The target is a DUF4258 domain-containing protein from a Chloroflexota bacterium.

Target sequence: MELDYSDHALFRMRRRLISAESVEAVVDAPGLRVPDRNDPTIERFFGRYSLDDDRVLRVAVNTTASPWRIVTVFFDHRMRGRL

Starting nanobody, numbered sequentially along the chain: QVQLQESGGGLVQAGGSLTLSCAVSGLTFSTVVMGWFRQAPGKEREFVAAINRKGDRAYYTDSVKGRFTISRDNAKNTVFLQMNSLKPEDTAVYYCAATPNSGLALLSSPRVYKYWGQGTQVTVSS

This is the structural model for those sequences.
């Protein structure tokens, strides 16, 4: 899967030690995928990150771009235990 | 030098049960995540289950949830796959595999696993 990464997403991934492989995996097979409430070009993809804990990775993706563009990535604390 | 050896495969009737074992040597067992994969004739190797280093968390492919249980005994360097309510579509060669990687989304990919066993045949008859 080819994905385009914003500078903001790359900065957060570097800071939080989030691998591109993990982002790609969540985008490819999310546990939850919903439209963004404020930006119609954005969808939010959620998936569990590690077998050692219940952290959930949230990936905001511009699905109207070609290739799809990763806008931001972070761990969503409110989703822990729900996926 | 690292060796993974599966055992416990065989022929079983639909609805039956089998326990697969995988003995691991040549590495520090407590540092690896263990997984089971399977490959039916003419199909690609597919993910079945994975268990973390401590043995207290597991992840399963949807088609086996509720029927299969992965477990490990770190004192004996062994990982197990308990297979219940077996169906003909579970027929495959089953492989155990090991990786130092704990990234959950990555564990379903065969490419993440560094060490592989030779496989054990499971055949489920109707």
């Amino acid at each position: 899967m080819e994905l385009d990464y914003s500078d903001h997403a790359l900065f957060r991934m570097r800071r939080r030690l989030i691998s591109a492989e993990s982002v790609e995996a969540v985008v490819d097979a999310p546990g939850l995928r919903v439209p963004d409430r404020n930006d119609p070009t954005i969808e939010r993809f959620f998936g569990r990150y590690s077998l050692d804990d219940d952290r959930v990775l949230r990936v905001a993706v511009n699905t109207t771009a070609s290739p799809w563009r990763i806008v931001t990535v972070f761990f969503d604390h409110r989703m822990r235990g729900r996926l | 030098q690292v060796q993974l050896q599966e055992s416990g495969g065989g022929l079983v009737q639909a609805g039956g049960s089998l326990t697969l074992s995988c003995a691991v040597s040549g590495l520090t067992f407590s540092t690896v995540v263990m997984g089971w994969f399977r490959q039916a004739p003419g199909k690609e190797r597919e993910f079945v289950a994975a268990i973390n280093r401590k043995g207290d968390r597991a992840y399963y492919t949807d088609s086996v949830k509720g029927r299969f249980t992965i477990s490990r005994d770190n004192a004996k360097n062994t990982v197990f796959l308990q297979m219940n309510s077996l169906k003909p579509e579970d027929t495959a060669v089953y492989y155990c595999a090991a990786t130092p990687n704990s990234g959950l989304a990555l564990l379903s990919s065969p490419r993440v696993y560094k060490y592989w066993g030779q496989g054990t045949q499971v055949t489920v008859s109707s």

All structures and outcomes here are a model's predictions, unverified by measurement.

Problem: Is the p.Asn52Tyr mutant worth pursuing for binding?

Solution: No, it is predicted to bind worse than its parent, the starting nanobody. The change puts an aromatic ring in place of a small amide in CDR2. Neither design can be placed reliably on the target, so contacts offer no explanation.

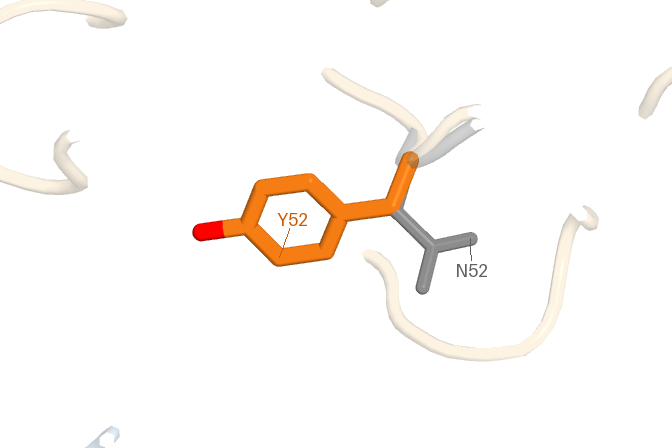
The p.Asn52Tyr change, with no target residue near enough to draw; close-ups show old side chains gray, new ones orange and target residues blue. In every panel, a dashed line is a polar contact in that particular model; the text counts only contacts that most of the models share.

Problem: If I introduce p.Arg57Val/p.Ala105Trp, does predicted binding go down?

Solution: Yes, it drops. CDR2 loses a positive charge and CDR3 gains a large ring. The binding position remains uncertain, and neither change can be blamed alone.

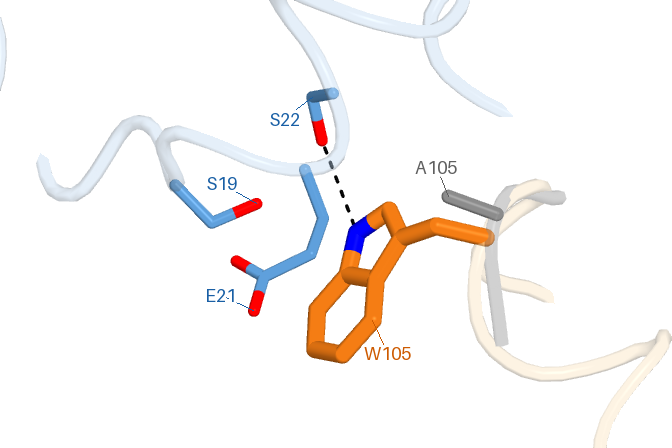
The p.Ala105Trp change with target Ser19, Glu21 and Ser22.

Problem: What does p.Ala58Phe do to affinity for the target?

Solution: It leaves predicted affinity about the same. The added ring in CDR2 does not settle the nanobody onto a site, and the starting design remains the parent.

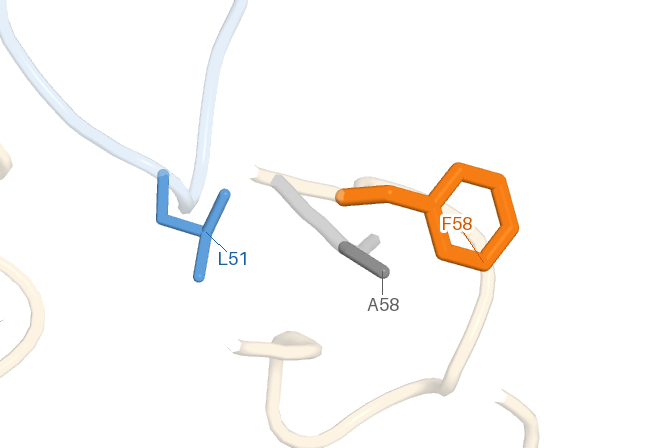
The p.Ala58Phe change with target Leu51.

Problem: Is the p.Tyr59Arg/p.Ser102Arg/p.Ala105Leu mutant worse at binding than the parent?

Solution: Yes, the model rates it worse. It adds a positive charge to each of CDR2 and CDR3 and enlarges binder position 105, but there are still no dependable contacts to interpret.

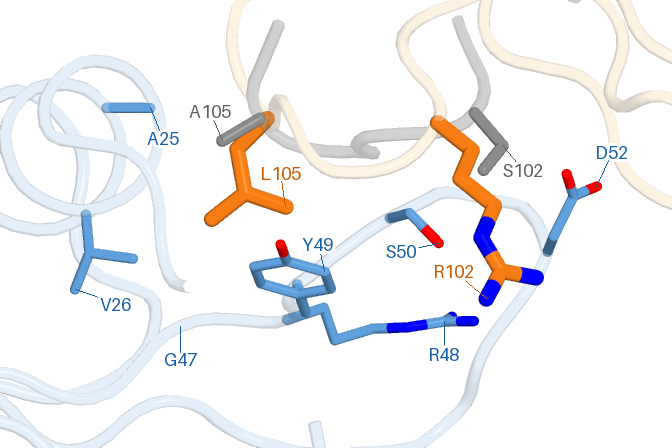
The p.Ser102Arg/p.Ala105Leu changes with target Ala25, Arg48, Tyr49, Ser50 and Asp52.

Problem: Does p.Gly103Val/p.Leu104Ile/p.Ala105Gly damage the interface?

Solution: No, binding is predicted to benefit, and this mutant becomes the parent. CDR3 now has a well-defined place on the target, where a strand ending at Arg48 runs into a loop. Binder Val103 rests against target Tyr49. Binder Ile104 lies against target Arg48, Tyr49, Ser50 and Leu51, with a hydrogen bond between its backbone and that of Tyr49. Binder Gly105 just grazes target Ala25 and Tyr49.

Valine and isoleucine branch close to the backbone and favor an extended chain, which may suit this pairing. The gain belongs to the three changes together.

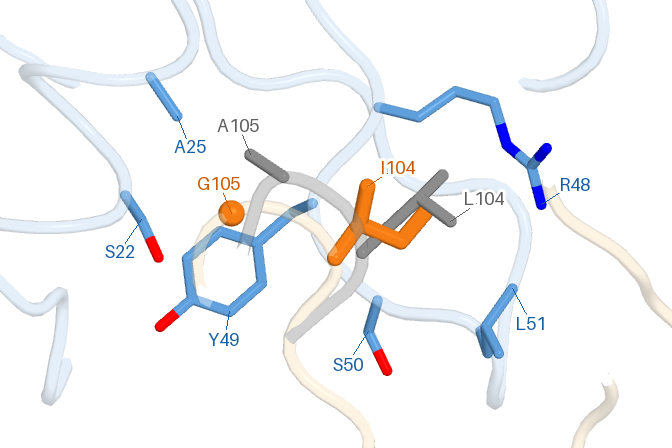
The p.Leu104Ile/p.Ala105Gly changes with target Ser22, Ala25 and Arg48 through Leu51.

Problem: Is there any binding penalty from p.Ile51Trp/p.Arg57Met/p.Val103Phe?

Solution: Yes, a large predicted penalty, and the defined binding position is lost. In the parent's CDR2, Ile51 brushes target Leu51, while Arg57 lies against target Leu51 and Asp53 and hydrogen-bonds to the backbone of target Asp52. Methionine has neither that hydrogen-bond donor nor a charge to suit this acidic loop. The two new rings might also crowd the interface, Phe103 where valine met target Tyr49. These possibilities cannot be separated here.

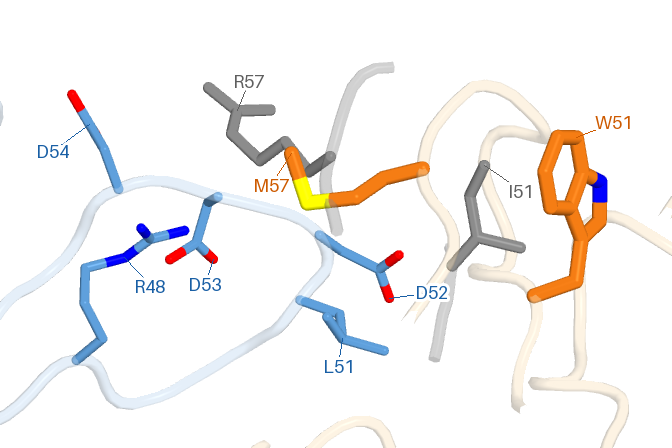
The p.Ile51Trp/p.Arg57Met changes with target Arg48 and Leu51 through Asp54.

Problem: Is the p.Ile51Leu/p.Ile104Leu/p.Leu107Met mutant worth pursuing for binding?

Solution: No, its modelled binding is worse. Binder positions 51 and 107 meet target Leu51 much as before, and binder Asn52 gains contact with target Asp52. Binder Leu104 keeps the backbone bond to target Tyr49 but no longer packs against it. That loss is a plausible cause, though this mutant does not isolate it.

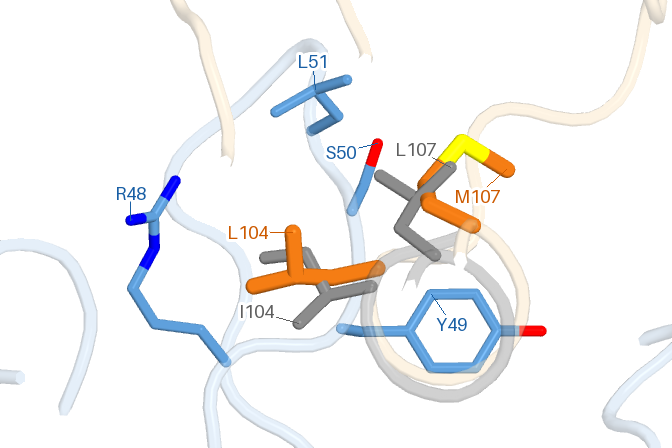
The p.Ile104Leu/p.Leu107Met changes with target Arg48 through Leu51.

Problem: If I introduce p.Ser102Thr, does computed binding go down?

Solution: Yes, it falls. In CDR3, Ser102 hydrogen-bonds to target Ser50 and Asp52, sits against Asp52 and pairs its backbone with that of target Leu51. Threonine keeps all of this except the hydrogen bond to Asp52. Its extra methyl may keep the hydroxyl from facing the carboxylate.

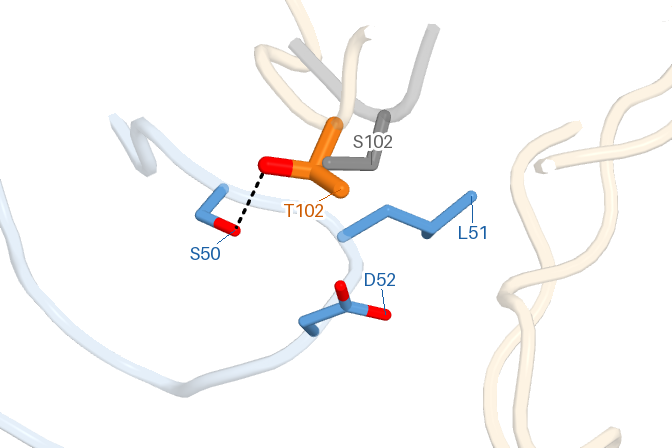
The p.Ser102Thr change with target Ser50, Leu51 and Asp52.

Problem: What does p.Asp56Asn/p.Val103Phe/p.Ile104Gly do to affinity?

Solution: It sharply lowers predicted affinity and leaves no reliable placement. Binder Asp56, in CDR2, has no lasting target contact in the parent, so suspicion falls on CDR3. There, both side chains that pack against target Tyr49 are replaced, one by a ring and the other by a hydrogen.

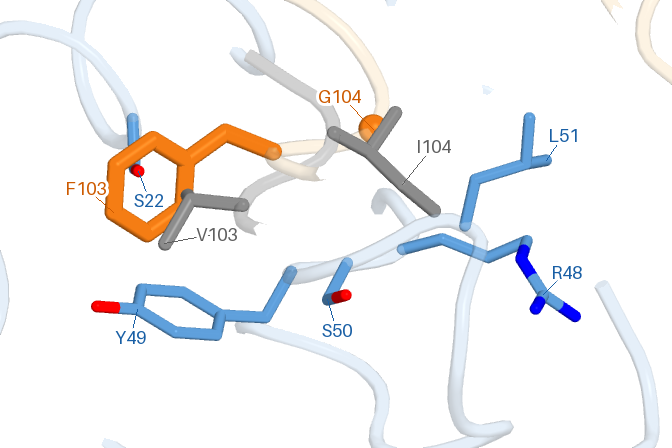
The p.Val103Phe/p.Ile104Gly changes with target Ser22 and Arg48 through Leu51.

Problem: Is the p.Ile104Gly mutant worse at binding than the parent?

Solution: Yes, it is predicted to be far worse, again without a defined position. Glycine removes the side chain spanning target Arg48 through Leu51 and probably loosens the backbone that pairs with Tyr49. This change alone is enough for a large loss, so the previous mutant says little about its other two changes.

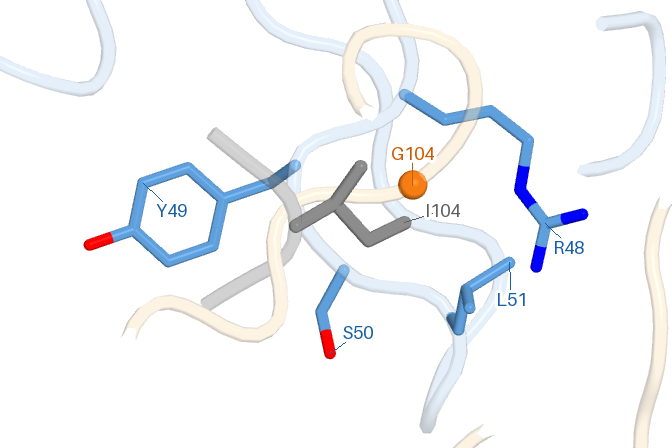
The p.Ile104Gly change with target Arg48 through Leu51.

Problem: Does p.Ile104Leu on its own damage the interface?

Solution: Yes, modelled binding suffers. Leucine retains contact with target Arg48, Ser50 and Leu51 and the backbone bond to Tyr49, but again loses the packing against Tyr49. Since leucine and isoleucine are isomers, shape appears to matter here as well as hydrophobicity.

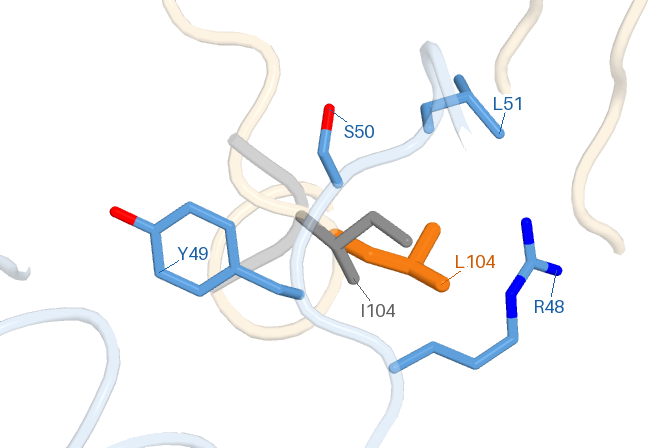
The p.Ile104Leu change with target Arg48 through Leu51.

Problem: Is there any binding penalty from p.Ile104Thr?

Solution: Yes, a penalty is predicted. Threonine keeps the backbone bond to target Tyr49 and adds hydrogen bonds to the backbone of target Ser50 and Leu51, but packs only against Arg48. Binder Val103 shifts from target Tyr49 to Ser22, and binder Asn52 meets target Asp52. The new polar bonds apparently do not repay the lost nonpolar contact, even with isoleucine's branching preserved.

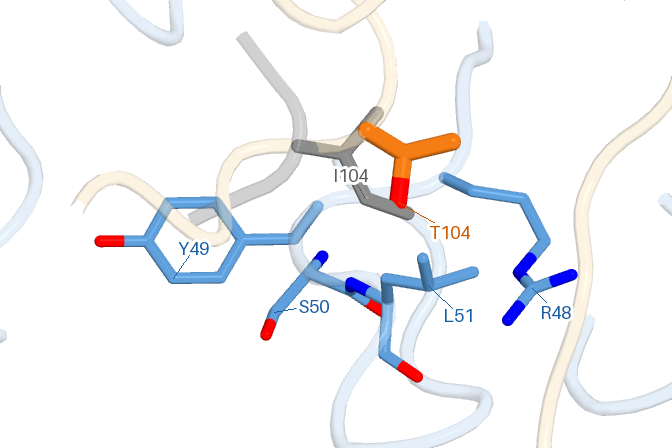
The p.Ile104Thr change with target Arg48 through Leu51.

Problem: Is the p.Ser102Val mutant worth pursuing for binding?

Solution: No, it is expected to bind worse. Valine still pairs with the backbone of target Leu51 and rests on target Asp52, but without a hydroxyl it loses the hydrogen bonds to Ser50 and Asp52. Binder Arg57 also loses its bond to the Asp52 backbone. Both threonine and valine give up serine's bond to Asp52, suggesting that it matters.

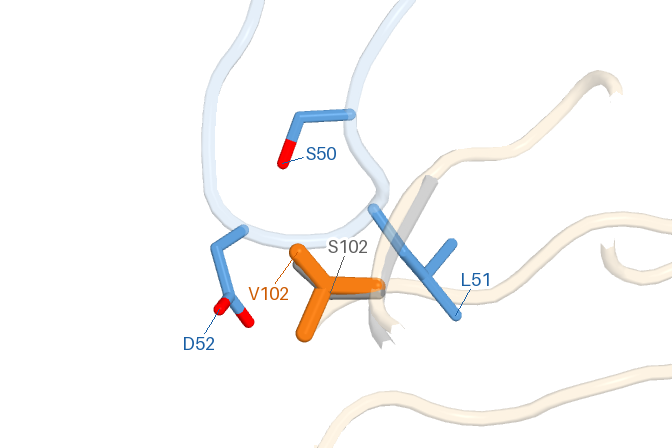
The p.Ser102Val change with target Ser50, Leu51 and Asp52.

Problem: If I introduce p.Ala58Thr, does predicted binding go down?

Solution: No, it goes up, and this mutant becomes the parent. In CDR2, Ala58 only skims target Arg48 and Leu51, whereas Thr58 hydrogen-bonds to Arg48 through its backbone. Threonine may therefore help indirectly, by positioning the main chain.

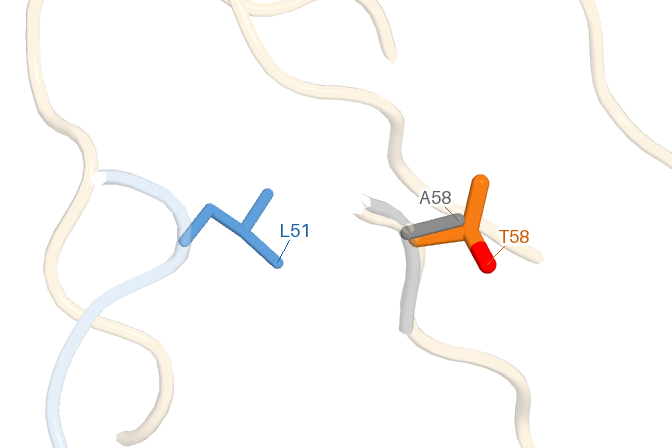
The p.Ala58Thr change with target Leu51.

Problem: What does p.Ile104Asn do to affinity?

Solution: It lowers computed affinity greatly, and the binding position becomes uncertain. A polar amide is presumably a poor substitute for the hydrocarbon covering target Arg48 through Leu51, in keeping with the threonine result.

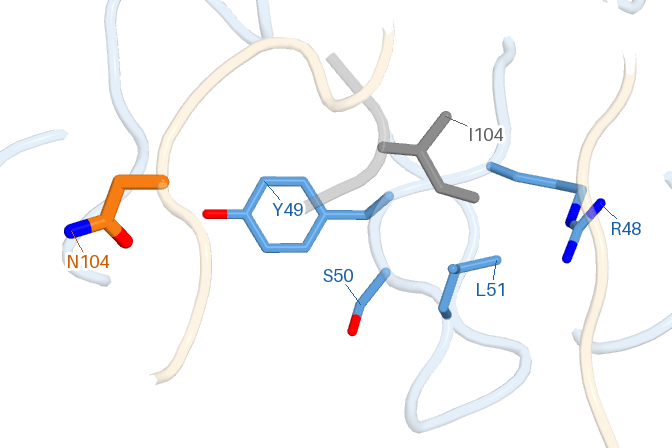
The p.Ile104Asn change with target Arg48 through Leu51.

Problem: Is the p.Pro100Thr/p.Ser108Leu mutant worse at binding than the parent?

Solution: No, it is predicted to be far better and becomes the parent. Neither CDR3 position had a persistent target contact before. Thr100 still has none, and Leu108 only brushes Ala25 in the target's helix. Binder Ser102 even loses its side-chain bond to target Ser50, though it bonds to Ser50 through its backbone and still holds Asp52.

These contacts do not explain so large a gain. Replacing proline or adding leucine may help CDR3 adopt its bound shape, but neither change is tested alone.

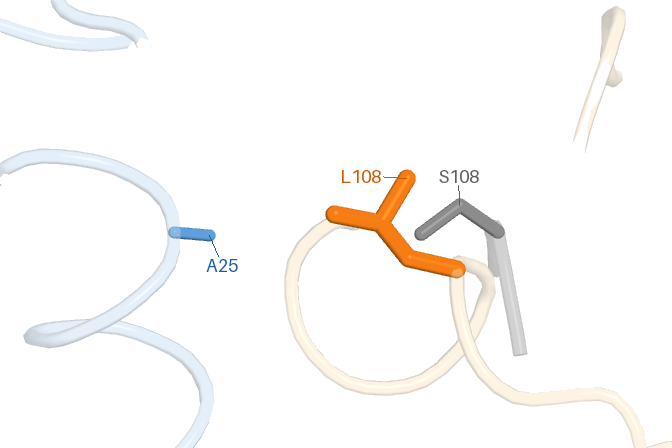
The p.Ser108Leu change with target Ala25.

Problem: Does p.Ser102Ala/p.Ile104Val/p.Gly105Tyr damage the interface?

Solution: Yes, predicted binding suffers heavily, and the parent stays. Binder Ala102 keeps its backbone bonds but loses the hydrogen bond to target Asp52, while Val104 touches the same residues as isoleucine. Binder Tyr105 presses against target Glu21, Ser22 and Ala25, which glycine only grazed. Meanwhile, binder Val103 loses target Tyr49 and binder Leu106 loses target Glu21. The ring may push CDR3 out of place, but the changes cannot be judged separately.

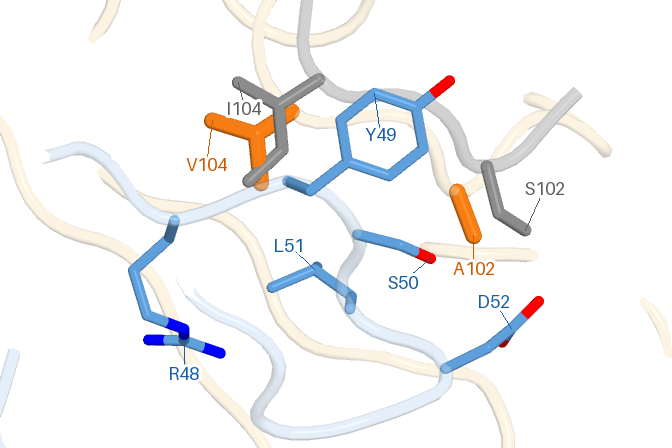
The p.Ser102Ala/p.Ile104Val changes with target Arg48 through Asp52.

The best design carries p.Ala58Thr/p.Pro100Thr/p.Gly103Val/p.Leu104Ile/p.Ala105Gly/p.Ser108Leu. It has a confidently modelled interface and is predicted to bind far better than the starting nanobody.

Final sequence: QVQLQESGGGLVQAGGSLTLSCAVSGLTFSTVVMGWFRQAPGKEREFVAAINRKGDRTYYTDSVKGRFTISRDNAKNTVFLQMNSLKPEDTAVYYCAATTNSVIGLLLSPRVYKYWGQGTQVTVSS

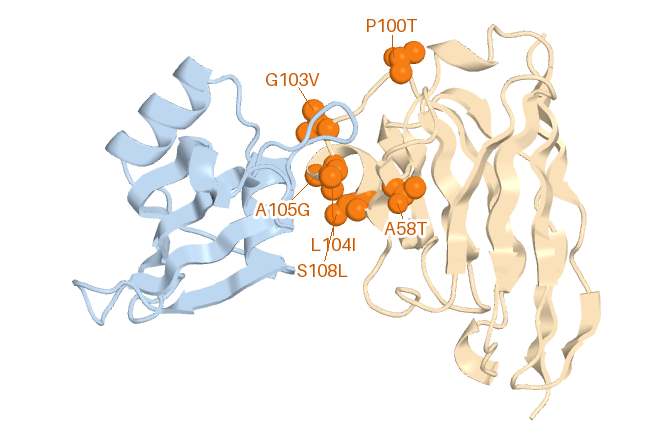
The final complex, with the target pale blue, the binder pale orange and side chains that differ from the start as orange spheres.

The predictions favor a binder whose CDR3 pairs its backbone with target Tyr49 and Leu51. Binder position 104 is best served by isoleucine, whose nonpolar shape covers target Arg48 through Leu51. Beside it, Val103 meets target Tyr49, and a small hydroxyl at binder position 102, serine's, reaches target Asp52. Binder Leu106 and Leu107 add packing against target Glu21 and Leu51, respectively.

In CDR2, the model favors Thr58, with its backbone bond to target Arg48, and places Asn52 against the target's Leu51, hydrogen-bonded to its backbone. Positive side chains meet the target's acidic patches: binder Arg53 forms a salt bridge with Asp52, Arg57 lies along Leu51 through Asp53, and Arg111 in CDR3 forms a salt bridge with Glu21. Neither salt bridge is tested by a change. Binder Thr100 and Leu108 are favored as a pair, for reasons the contacts leave open.

The predictions argue against glycine, leucine or polar residues at binder position 104, and against threonine or valine at 102. Bulky replacements for binder Val103 or Gly105 and removal of Arg57 also merit caution, though each appears only alongside other changes.